The binder covers a surface of short strands and loops on proteinase inhibitor type-2 from Nicotiana tabacum, where hydrophobic side chains lie among polar groups.

Target: KACTKECGNFAYGICPRSQGTPDDPICTTCCAGYKGCNYYSANGTFICEGSSDPKNPNVCPQFCDPDIAYSKCPRSEGETIINPTGCTTCCTGYKGCYYFGQDGEFVCEGESDEPKSCTTECDPRVATISCPFSGLVKINQECINCCNADKGCELYDNDGSLICTGGEPQSAA

Starting design, a 76-residue minibinder with two helices: SEEEEYNRQFLKKELKFLQRRLAFWQKRLQENQEQLEKHPGLSEKLRQIIEKKIKKNAKKIARIERFIKIIEKILQ

The two are predicted to dock like this:
Amino acid sequence: KACTKECGNFAYGICPRSQGTPDDPICTTCCAGYKGCNYYSANGTFICEGSSDPKNPNVCPQFCDPDIAYSKCPRSEGETIINPTGCTTCCTGYKGCYYFGQDGEFVCEGESDEPKSCTTECDPRVATISCPFSGLVKINQECINCCNADKGCELYDNDGSLICTGGEPQSAA
Amino acid sequence: SEEEEYNRQFLKKELKFLQRRLAFWQKRLQENQEQLEKHPGLSEKLRQIIEKKIKKNAKKIARIERFIKIIEKILQ
């Protein structure tokens, strides 16, 4: 079952917690548009919700969810660890971890597979961290290493040279 | 109608989310700018990394502002 490749007369697509482009016409149809997104004409008239599943459901949006303040993640030894989160979304959060707002309201369970275990040792080479989902470059680093840094973070030394990218690829060790 | 009310509530929820997101990115932009002032001894490469992030912050702010304007126009 396939949708046509023709473009509907849509000017805007609004998707929850995501960004579209307001300046360009959207070439899609109600059939090919994504579930959860609503499509509108140039004068703002609602046309339809999309009918298709997103092609890459495992690609998470590149923003931090302002409703998430901390997580609770069960540990293998029966303890639950409460971790402040600097920047995450339900999509980038880990399965088995539960994410909460500043007032303790439940937001979601994480949707991503948890990476393998990492040591807690500090990598003394790391001076600066820049993560794709965070809006802040961190200087005067927290204790971090290439394994336990969030996926996609770039870790730099004092000279600004890239040491590694966090979380990818990982090997069991 | 039921469809019109659903769409209005959908857009109001997204607008509130975008307004909170705009404030988040505006704060991050300010924080990165302050980091350049607080750390004048940074290497040129590190300064460029922060300046690149400031540019990305500004682009996200501009895009969010455009979506907010679109949603407000639709809700008129």

Every structure here, and every verdict on binding, is computed rather than measured. Each candidate modifies the baseline, the best design so far. Substituted residues always belong to the binder, and the partners they touch to the target.

Do we get a stronger predicted binder from R to S at position 21 and R to Y at 28 in the first helix, with R to K at 66 and F to D at 67 in the second?

Result: No, it is predicted to bind about as well. Neither this candidate nor the starting design docks reliably, so we cannot assign contacts.

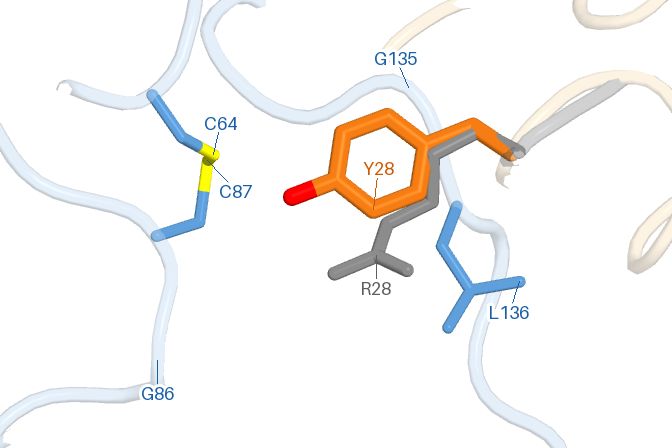
R to Y at position 28 near target G135 and L136, with the old side chain gray, the new orange and the target blue. Throughout, dashed lines are the polar contacts of just the one model drawn; some don't hold up in repeat predictions, and the text doesn't count them.

Can you tell whether N to M at position 7, K to N at 53, F to N at 67 and I to F at 70 improve or worsen computed binding?

Result: Neither; the prediction looks neutral, and the placement remains uncertain.

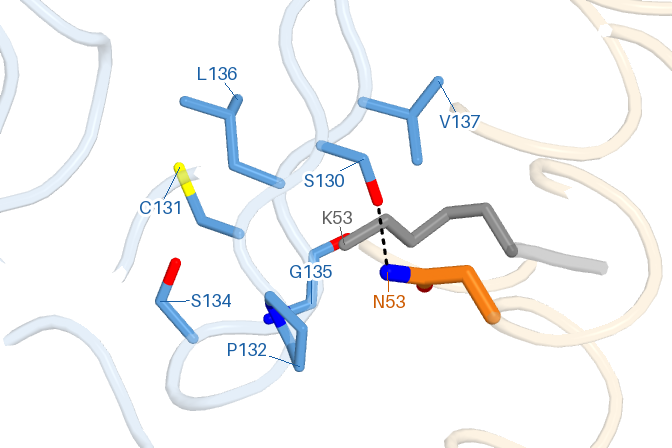
K to N at position 53, near target S130 and V137.

Is this binder improved by L to R at position 11, F to I at 17, R to Y at 21 and, in the connecting loop, S to K at 43?

Result: It appears not; predicted binding worsens, with no trustworthy contacts to explain why.

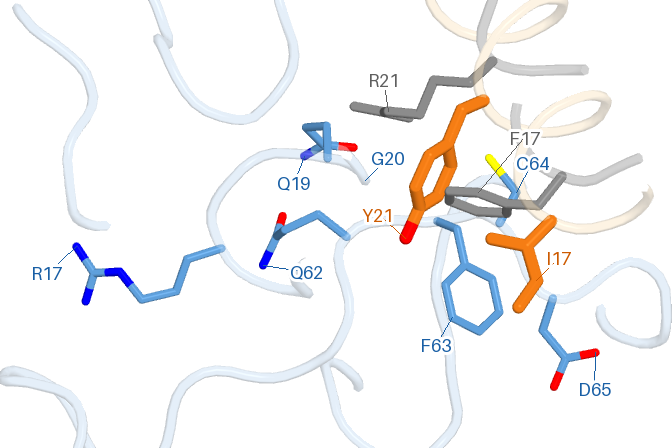
R to Y at position 21 and F to I at 17, near target Q19 and F63.

Is the target predicted to be bound less tightly after W to K at position 25, L to V at 42, K to I at 45 and I to W at 71?

Result: Yes, less tightly in the model. These substitutions span both helices and the loop, and none can be singled out.

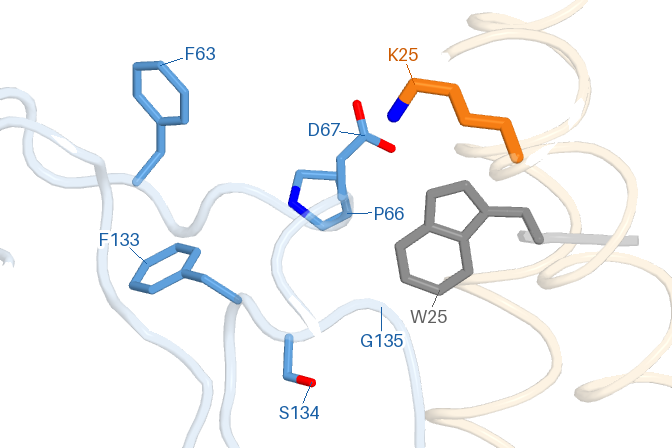
W to K at position 25, near target F133 and S134.

Is F to M at position 24 alone, in the first helix, expected to make a stronger binder?

Result: No, it is predicted to be weaker. A flexible chain replaces an aromatic ring, but its partners are unknown.

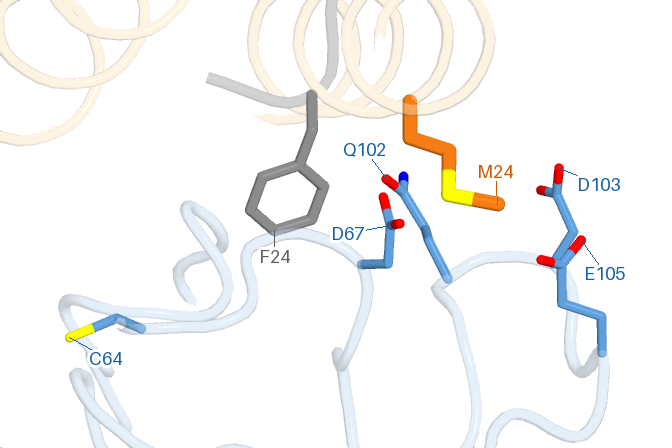
F to M at position 24, near target C64 and D67.

Does R to T at position 28, one turn along, improve or worsen modelled binding?

Result: It probably worsens predicted binding, again without a dependable docked structure. The starting design remains our baseline.

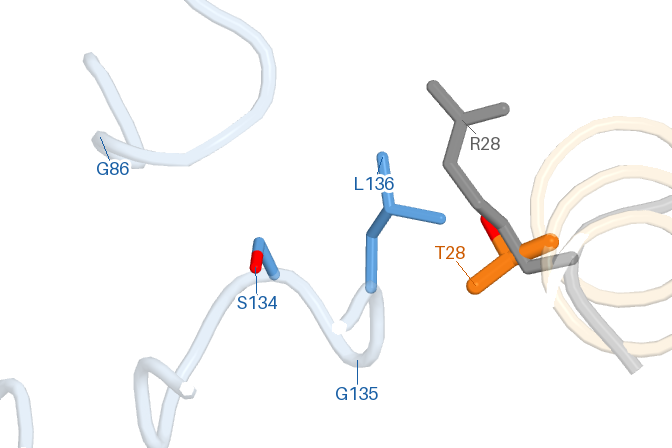
R to T at position 28, near target S134 and L136.

Is the binder improved by K to T at position 53, in the second helix?

Result: It appears so; predicted binding strengthens, and this becomes the baseline. The binder now takes a defined position, with T53 hydrogen-bonding to target S130. A short, branched side chain bearing a hydroxyl plausibly fits against this strand better than a long, charged lysine. Shortening alone may not suffice, since asparagine brought no gain, though it came with other substitutions.

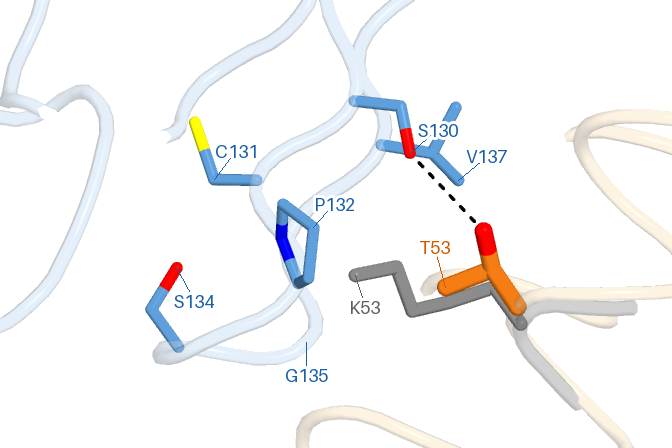
K to T at position 53, near target S130 and V137.

Take E to S at position 2, K to R at 16, R to K at 63 and F to H at 67. E2 and K16 have no lasting partners, R63 grazes T21 and P22, and F67 rests against I14 and P22. Is the target expected to be held less tightly?

Result: No, about equally tightly, by prediction. K63 brushes T21 and D23, while H67 lies against T21 and P22, suggesting that this loop also accepts a more polar ring. The baseline stays.

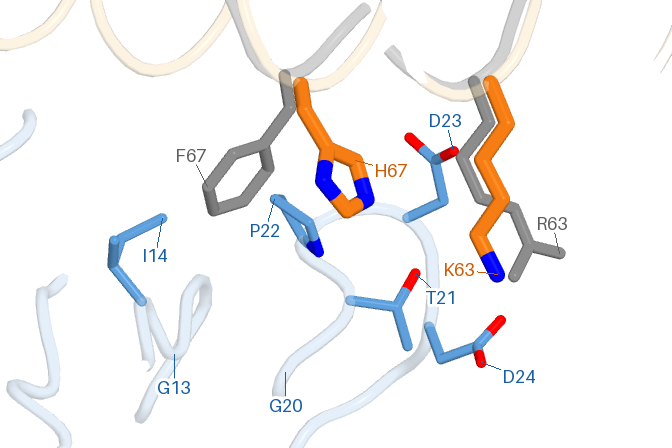
F to H at position 67 and R to K at 63, near target T21 and P22.

Consider F to W at position 24, S to Q at 43, N to Q at 57 and R to N at 63. F24 sits against C64, while the others only skim the target. Is this predicted to be a stronger binder?

Result: No, it is computed to be weaker, and its placement becomes uncertain. Tryptophan may be too bulky beside target C64, but its effect is not isolated.

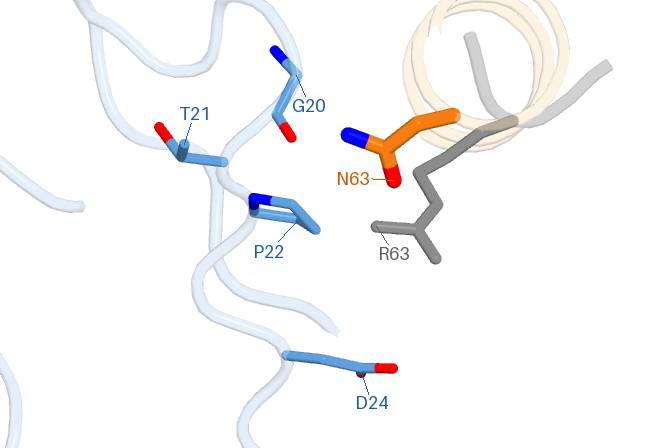
R to N at position 63, near target T21 and P22.

Now try L to I at position 42, L to H at 46, I to W at 50 and F to A at 67. L42 touches I139; L46 meets T128, Y156, N158 and G160; I50 covers V137 and I139; F67 meets I14 and P22. Does computed binding improve or worsen?

Result: Predicted binding worsens greatly, and reliable docking is lost. Putting polarity and bulk into a largely hydrophobic patch, while removing a ring elsewhere, likely spoils the fit.

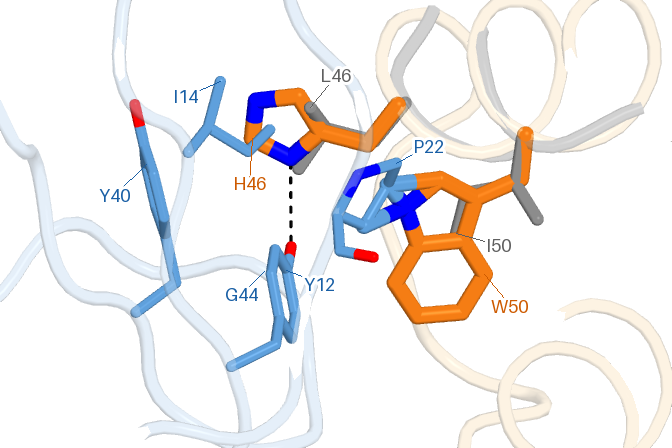
L to H at position 46 and I to W at 50, with the old binder laid onto the new pose near target Y12, I14 and Y40.

Is the binder improved by L to I at position 11, E to F at 14, L to R at 18 and I to N at 74? L11 contacts I14 and Y40, E14 hydrogen-bonds to the R17 backbone, L18 has no steady partner, and I74 meets Y40 and G44.

Result: It appears not; predicted binding probably worsens. No clear placement emerges, perhaps because packing around target Y40 and the backbone bond are disturbed together.

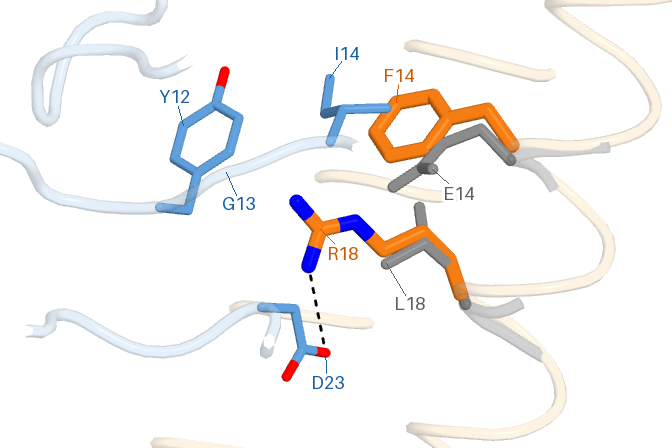
E to F at position 14 and L to R at 18, with the old binder laid onto the new pose near target Y12 and I14.

Will predicted binding loosen after L to Y at position 11, R to W at 28, Q to I at 35 and I to S at 70? L11 touches I14 and Y40, R28 and Q35 hydrogen-bond to the backbones of S134 and I139 respectively, and I70 touches Y12.

Result: Yes, it loosens in the model, leaving no dependable contacts. The larger rings may crowd the interface, and isoleucine's side chain cannot replace glutamine's hydrogen bond.

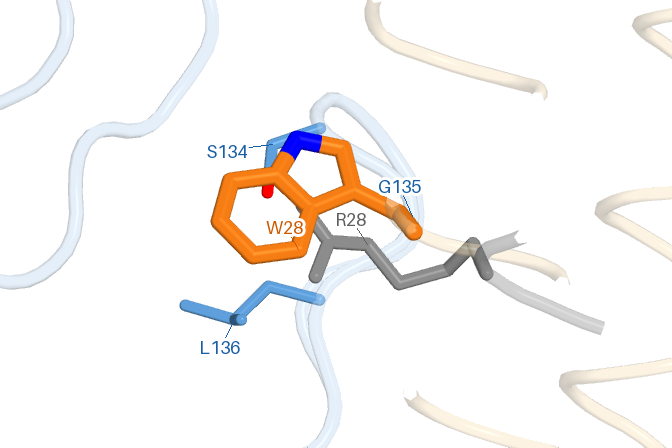
R to W at position 28, near target S134, G135 and L136.

Does E to T at position 14 make a stronger predicted binder? Besides bonding to the R17 backbone, the glutamate lies against I14 and P16.

Result: No, it is expected to bind about as well. Threonine keeps only target I14, but new contacts elsewhere, including binder R20 with target D67, may compensate. We keep glutamate.

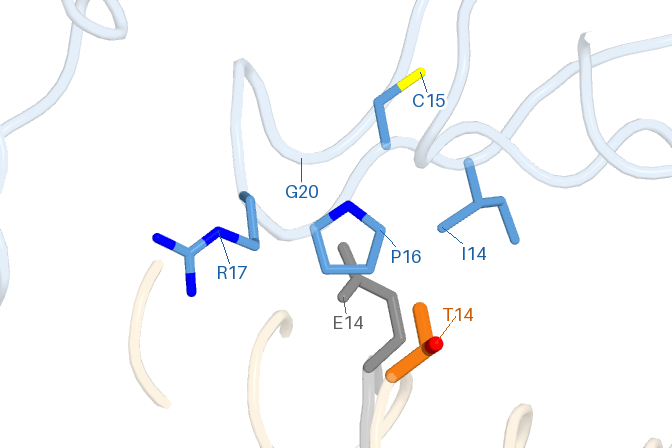
E to T at position 14, near target I14, P16 and R17.

Take R to S at position 21, F to M at 24, R to N at 28 and F to H at 67. R21 touches F63 and P66, F24 touches C64, R28 bonds to the S134 backbone, and F67 meets I14 and P22. Do these improve or worsen modelled binding?

Result: They improve predicted binding, and all four enter the baseline. S21 hydrogen-bonds to Q19, M24 reaches C64 and P66, N28 keeps the S134 bond and the L136 contact, and H67 rests on T21. Short polar residues may suit these loops better than long arginines, but no substitution earns sole credit. Methionine at 24 alone hurt the starting design, so context seems to matter.

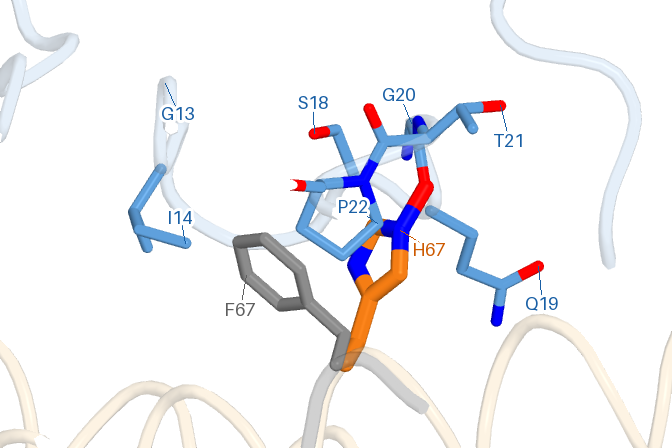
F to H at position 67, near target G20 and T21.

Is this binder improved by E to K at position 31, Q to L at 35, L to I at 46 and R to K at 63? E31 touches L136, Q35 touches I139, L46 meets N158 and G160, and R63 grazes Q19 and G20.

Result: It appears not; predicted binding hardly changes, and the baseline stands. The first three keep their partners, L35 adds V137, and K63 hydrogen-bonds to T21. An extra hydrogen bond evidently guarantees nothing.

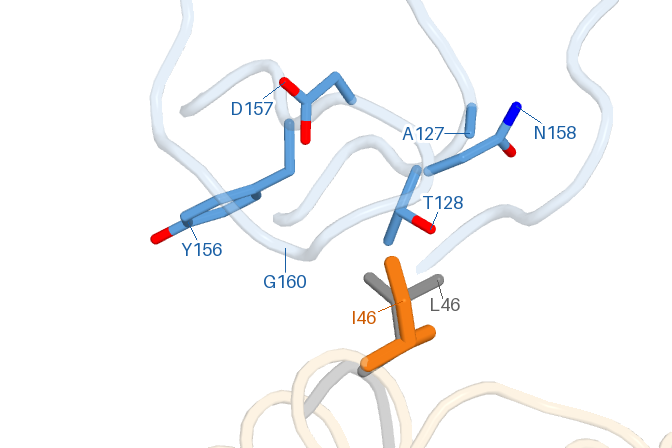
L to I at position 46, near target N158 and G160.

Is the target predicted to be bound less tightly after E to Q at position 3, Y to K at 6, I to V at 50 and K to H at 56? E3 touches F46, Y6 brushes N38 and E49, I50 covers V137 and I139, and K56 has no steady partner.

Result: No, more tightly by prediction, and all four are carried forward. Q3 keeps F46, K6 makes no lasting contact, and V50 keeps only V137. H56 settles against P132 and hydrogen-bonds to its backbone, a plausible source of the gain, though untested alone.

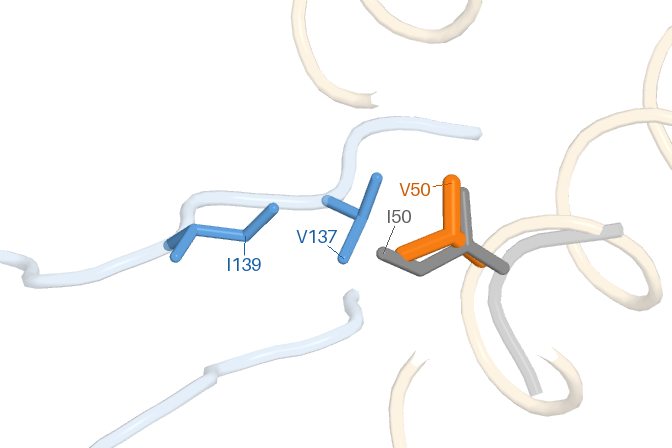
I to V at position 50, near target V137 and I139.

Is R to D at position 63, where arginine leans on target G20, expected to make a stronger binder?

Result: No, it is predicted to bind about as well. Aspartate only grazes target P22, suggesting that charge matters little at this edge. Arginine stays.

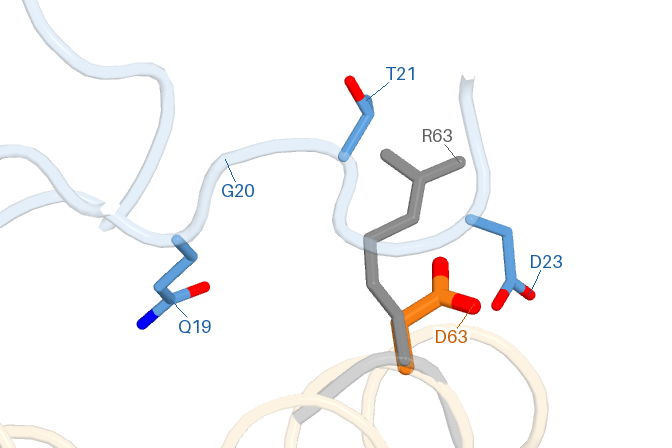
R to D at position 63, near target G20, T21 and D23.

The best design therefore carries Q3, K6, S21, M24, N28, V50, T53, H56 and H67. It is predicted to bind far better than the start, with moderate confidence in its interface.

Final design: SEQEEKNRQFLKKELKFLQRSLAMWQKNLQENQEQLEKHPGLSEKLRQIVEKTIKHNAKKIARIERHIKIIEKILQ

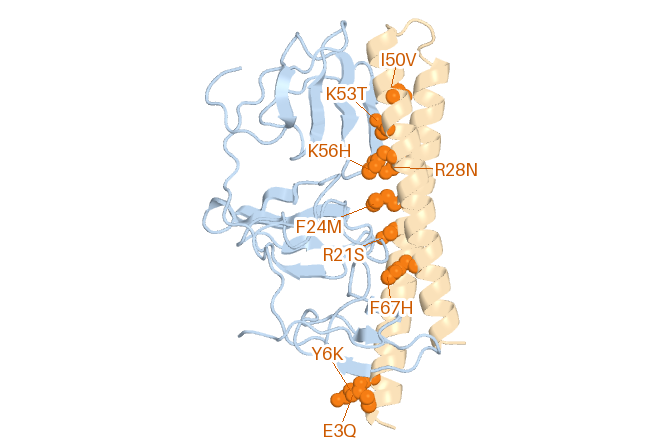
The whole final complex, with the target pale blue, the binder pale orange and side chains that differ from the start as orange spheres.

So what does this target want? Most clearly, the predictions favor threonine at binder position 53, bonding to target S130 beside V137. As parts of groups, they favor short polar residues at 21 and 28 for target Q19 and S134, methionine at 24 for target C64 and P66, and histidines at 56 and 67, which both pack and hydrogen-bond at target P132 and T21.

They also favor keeping moderately sized aliphatic residues in two places: binder positions 42, 46 and 50 against the target's T128, V137 and I139 patch, and positions 11, 70 and 74 against its Y12, I14 and Y40. Position 63 is tolerant. Combinations that put bulky rings or polar side chains into either aliphatic cluster are the ones the predictions advise against.